A nanobody against a DUF86 domain-containing protein

The surface this nanobody covers on its target, a DUF86 domain-containing protein, is mostly helical. It is rich in glutamates, with polar, basic and nonpolar side chains among them. All structures and changes in binding described here are computed, not measured.

Target sequence: MDVERVKDKLSELQVYIAELNEDLPDAEDEYLEERLKRRACERTFQLACEDVLDICNLIIAGKGLGLPKDNRDAIQKLVDNKIISKKLGDRLENMVGFRNLLVHRYGKVDDSKAYHYLSEEISDLYEFAEIIGKLTFKE

Starting nanobody: EVQLVESGGGLVQPGGSLTLSCAASGFTSPISAMAWYRQAPGKKRELVAFIFSFGLTYYMDSVKGRFTISRDNAKNSVYLQMNSLRAEDTAVYYCAAHSPGERRPSWGQGTLVTVSS

In silico complex, binder last:
């Protein structure tokens, strides 16, 4: 496993988690009114998702788990090998689906639903980073 | 029942120092990230610093070089050493802890830090 590349991606993900915490407004109505904060949160979330997927692929390659067919299969390989729980895996697959919606269907995104979704997904990012960090930052 | 108890707040002059402490109890799973937030009157709550159980830390730009976060995993405790305090650091400081599977962090009641001459 390329431990140093995984550590680098975790450091990036940490920054994106912090940025999401700082930029996501405490109230929905502020999120709906603040276009620049919305764009920042959406872009930061996309970058966080990319780091999650990059980490998955680094682990898959390092452990010889076979080339994933797509992003959902990459997450599923971590679940199947008991690196992450099924519950977290299901949430991360949903997270990837939401990221794809932001990238491809931006004009159809319901900003109210996006606010609530982002508010909850920060916790999944923390959980993923913690699990991977324990595997790579020896304690 | 999950509890977070902050301590160490108080009145301090500009340039002074304080150490905040937070002890977590009642968690059935290992705590992942622990954090300090602050909220000044009329302002939004902001993330000051956080630390993962494996030691990786984050600091907001305005506190870098002045504040140091640390944690004791055996005690489920997080600390914030605050040096070179400024008036703009005046706020209620909140401890937060993330647990696996939780959609929201657990929060403490807060401790007031006042920086005034």

Residues are numbered sequentially along each chain, not by an antibody scheme. Every substitution is in the binder, and each round is compared with the baseline, the best design up to that point.

Round 1. The variant with S32→D, H98→Y and E102→T is predicted to be a far weaker binder than the baseline. In CDR1, D32 still lies against target E130, now pairing like charges. In CDR3, Y98 keeps the histidine's contact with target Y126 and adds a hydrogen bond, while position 102 only grazes target S123 either way. The loss cannot be assigned to one substitution, and none is kept.

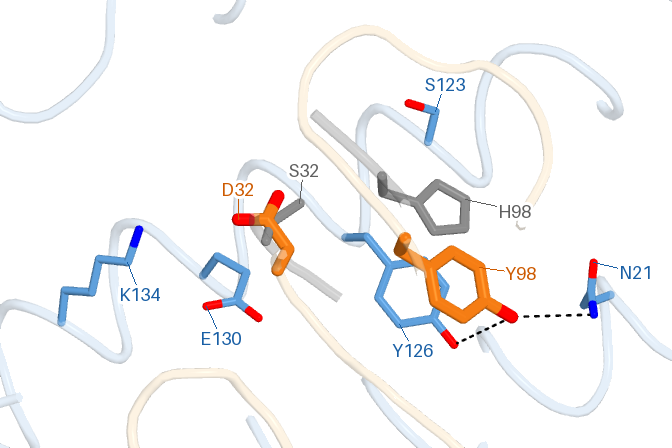
H98→Y and S32→D near target Y126 and E130, with old side chains gray, new ones orange and target residues blue. Here and below, any dashes link polar atoms that lie close in one sampled model; a bond that most other predictions lack is treated as absent in the text.

Round 2. The computed consequence of F50→L, S53→D and R103→N is greatly weakened binding. In the baseline's CDR2, F50 rests on target Q14, A18 and Y126, and S53 hydrogen-bonds to target E130. In CDR3, R103 forms a salt bridge with target E120. The variant cannot be placed reliably, so its contacts are unknown, and it is dropped.

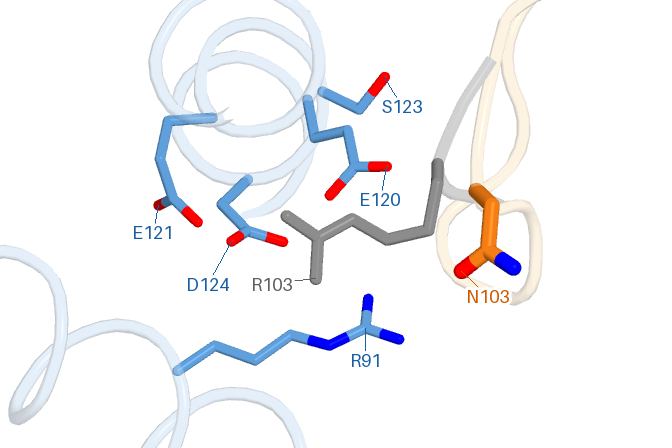
R103→N, laid onto the earlier design's pose, near target R91, E120 and S123.

Round 3. S53→D alone appears highly detrimental to predicted binding. Serine bonds to target E130 through both backbone and side-chain hydrogen bonds. There is no trustworthy pose for the aspartate, but it plausibly trades a hydrogen-bond donor for a charge that repels the glutamate. Serine stays.

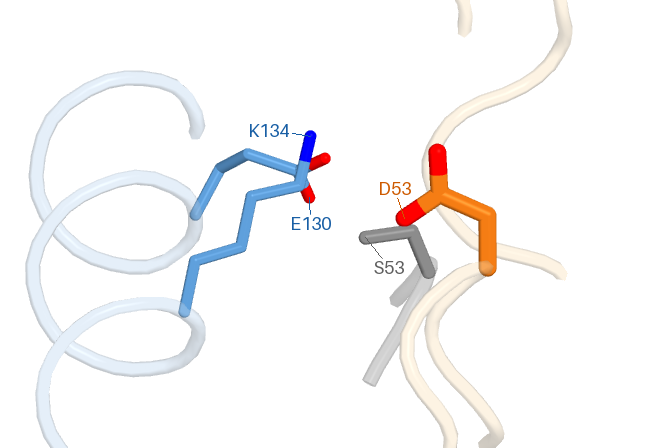
S53→D beside target E130 and K134.

Round 4. What S53→R does to modelled binding is reduce it sharply. A positive charge might seem a match for target E130, yet the variant finds no convincing placement and is set aside. With both charges faring badly, the likely requirement is serine's small size and well-placed hydroxyl.

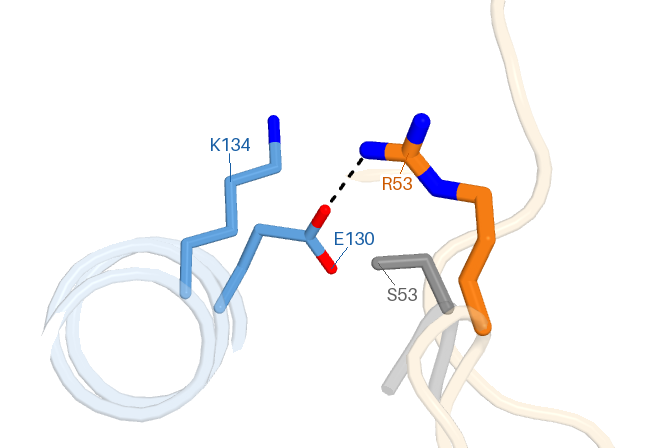
S53→R beside target E130 and K134.

Round 5. F54→H is predicted to reduce affinity greatly. This CDR2 phenylalanine lies across target A129, E130, G133 and F137, a largely nonpolar patch where alanine and glycine leave room for a ring. Histidine is also flat but more polar, which may explain the loss, though its position is uncertain. The baseline stands.

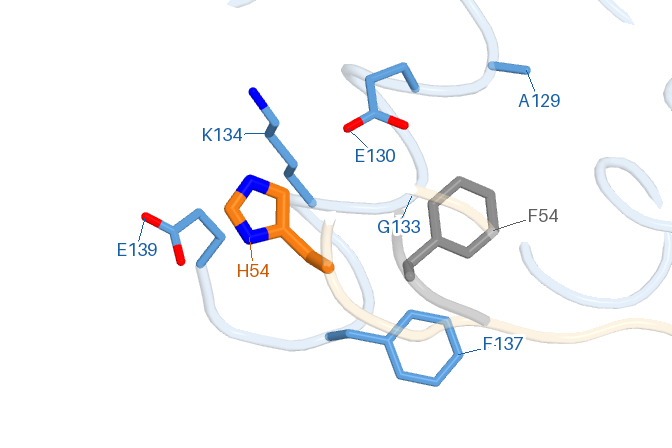
F54→H among target A129, E130, G133 and F137.

Round 6. The F54→K variant is expected to be a much weaker binder than the baseline. No dependable pose emerges, but a flexible, charged lysine is presumably a poor replacement for a ring against target G133 and F137. As with histidine, the patch seems to prefer a nonpolar partner, and F54 remains.

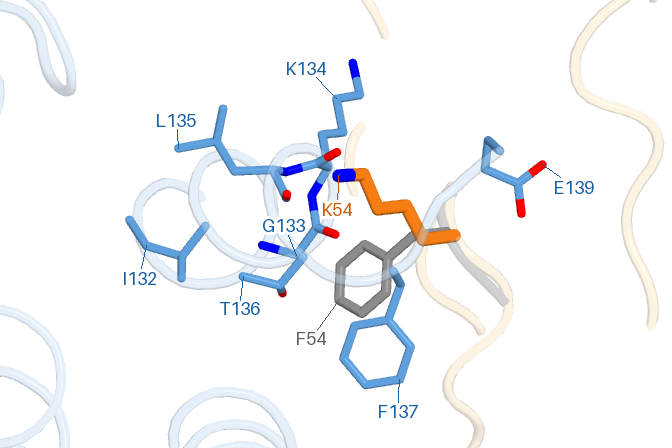
F54→K, laid onto the earlier design's pose, near target G133, K134 and F137.

Round 7. The predicted consequence of F52→L, H98→Y and E102→Q is severely weakened binding. In the baseline, F52 of CDR2 spans target Q14, Y126, A129 and E130, H98 also meets that tyrosine, and E102 only skims target S123. Losing the F52 ring could be costly, but simultaneous changes and an unresolved pose leave the cause open. None carries forward.

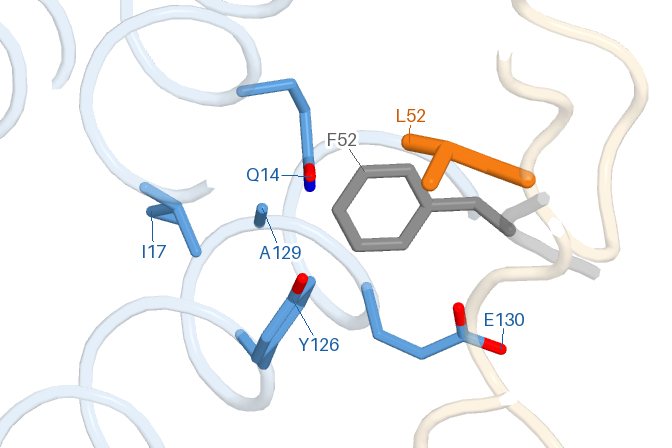
F52→L among target Q14, Y126, A129 and E130.

Round 8. T57→A appears beneficial to computed binding. The CDR2 threonine makes a backbone hydrogen bond to target Q14, whereas alanine hardly reaches that residue. These contacts do not explain the gain. A57 joins the baseline.

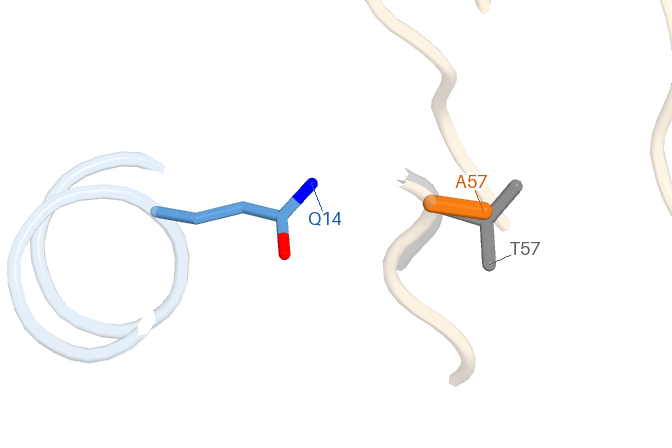
T57→A beside target Q14.

Round 9. What F50→Y, S53→Q and G101→E do to predicted binding is cut it steeply. Beforehand, F50 nestles against target Q14, I17, A18 and Y126, S53 bonds to target E130, and G101 in CDR3 brushes target R91 and E127. Each replacement is larger, so crowding is possible, but the variant has no reliable pose to show it. All are discarded.

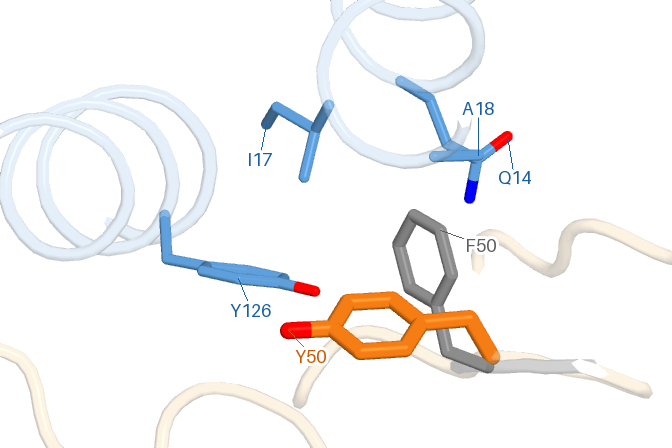
F50→Y, laid onto the earlier design's pose, near target Q14, I17, A18 and Y126.

Round 10. P100→E, compared with the baseline, is predicted to enhance affinity. Both residues at this CDR3 position lean on target E127, and glutamate brings a like charge close, so the contacts do not account for the improvement. Lifting proline's backbone constraint may help the loop settle. E100 is carried forward.

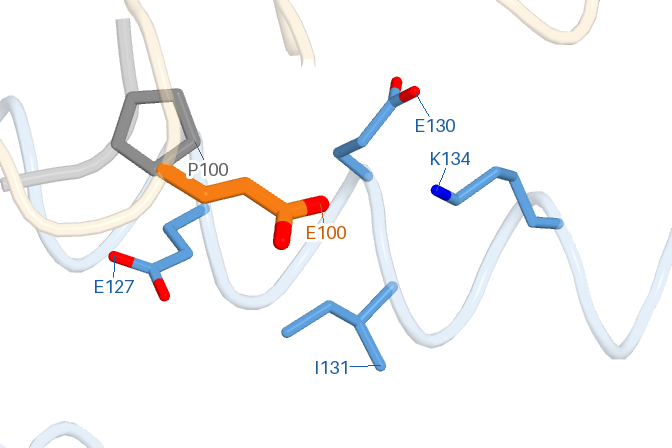
P100→E near target E127, E130, I131 and K134.

Round 11. The S53→R variant of this updated baseline is modelled as a far weaker binder. Arginine keeps the backbone hydrogen bond to target E130, but merely lies against it where serine's hydroxyl made a bond. Elsewhere, binder F54 and A57 gain backbone bonds to target E130 and Q14 respectively, and binder K44 loses its bond to the backbone of target E22. The hydroxyl again looks important, and S53 is retained.

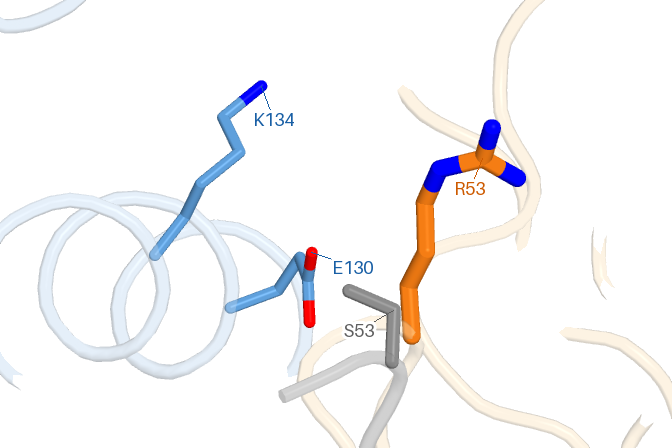
S53→R with target E130 and K134.

Round 12. The expected consequence of R103→Y is roughly preserved binding. Arginine forms salt bridges with target E120, E121 and D124 but sits near the positive target R91. Tyrosine gives up those bridges and hydrogen-bonds to R91, keeping the packing on target E120 and the backbone bond to target S123. Binder K44 also swaps its bond to target E22 for a salt bridge with target E30. Gains and losses may cancel, and R103 stays.

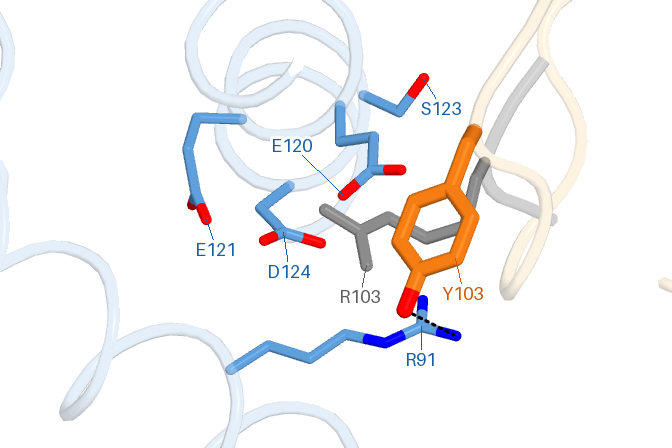
R103→Y among target R91, E120, E121, S123 and D124.

Round 13. R104→S appears inconsequential for predicted binding. Either residue at this CDR3 position makes only glancing contact with target S123, so there is probably little to lose by shortening the arginine. The baseline is unchanged.

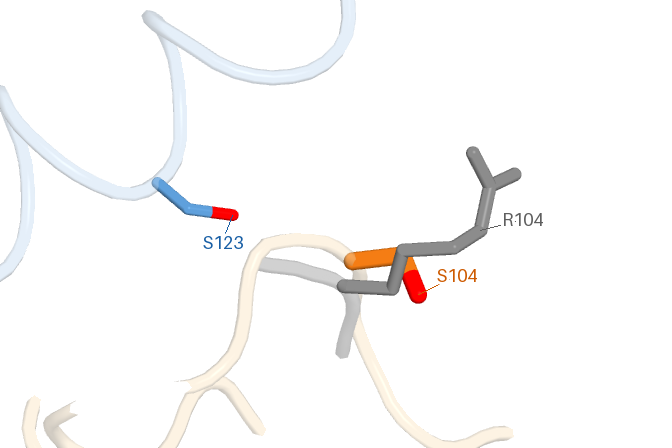
R104→S near target S123.

Round 14. What S32→D does to computed binding is essentially nothing. Aspartate keeps serine's contact with target E130 despite the like charge. Binder H98 gains a hydrogen bond to target Y126, while G101 loses its backbone bond to target E127, and R103 loses its salt bridge to target E120 and backbone bond to target S123. S32 is kept. The result suggests that S32→D alone does not explain round 1, although the baseline has since changed.

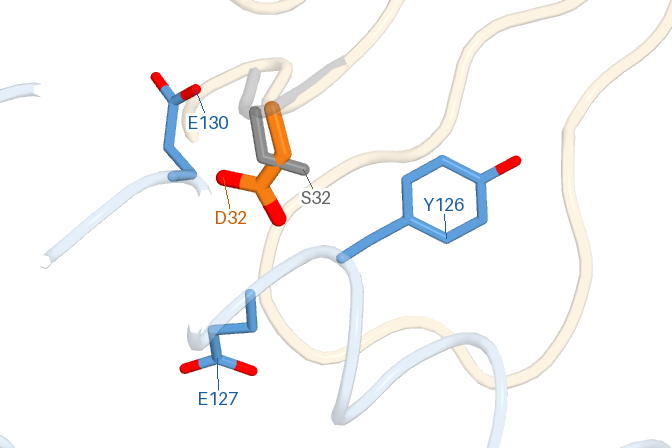
S32→D near target Y126, E127 and E130.

Round 15. S99→A, E100→F and R104→F together are predicted to enhance affinity. Position 99 has no consistent target contact before or after. F100 removes the like-charge pairing with target E127 and stretches across target E127, E130 and I131. F104 settles on target S119 and E120, where arginine made little contact at all. Meanwhile, binder R103 loses its packing on target R91 and its salt bridges to target E121 and D124. Broader aromatic packing may outweigh those losses, but no substitution is isolated. All three are kept.

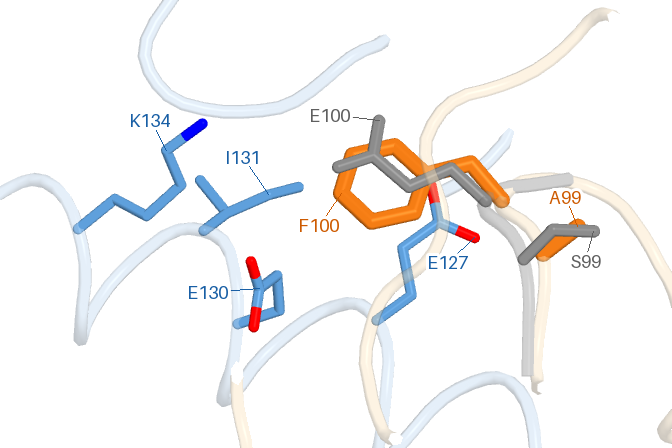
E100→F and S99→A, with target E127, E130, I131 and K134.

The best design carries T57→A, S99→A, P100→F and R104→F relative to the start. It is predicted to bind far better than the starting nanobody, and its interface is modelled with confidence.

Final nanobody: EVQLVESGGGLVQPGGSLTLSCAASGFTSPISAMAWYRQAPGKKRELVAFIFSFGLAYYMDSVKGRFTISRDNAKNSVYLQMNSLRAEDTAVYYCAAHAFGERFPSWGQGTLVTVSS

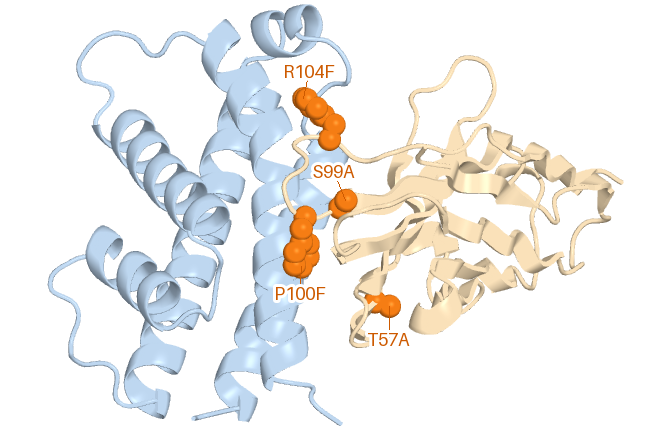
The whole final complex, with the target pale blue, the binder pale orange and side chains that differ from the start as orange spheres.

What does this target want from a binder? The predictions favor an aromatic CDR2 face, with F50 and F52 over target Q14 and Y126, and a nonpolar ring at 54 against target A129, G133 and F137. The evidence is most direct for F54, since F50 and F52 change only alongside other residues. Amid these rings, the predictions favor a small serine at 53 that hydrogen-bonds to target E130. Binder Y37 and Y58 add hydrogen bonds to target N21 and E22, though neither is tested.

Alanine is favored at binder position 57. In CDR3, phenylalanines at 100 and 104 are favored as a set with alanine at 99, and position 103 accepts arginine or tyrosine. The predictions argue against bulky or charged residues at 53, polar or charged ones at 54, and proline at 100. They also caution against choosing by charge alone: on this acidic surface, shape, packing and hydrogen-bond placement seem to be better guides.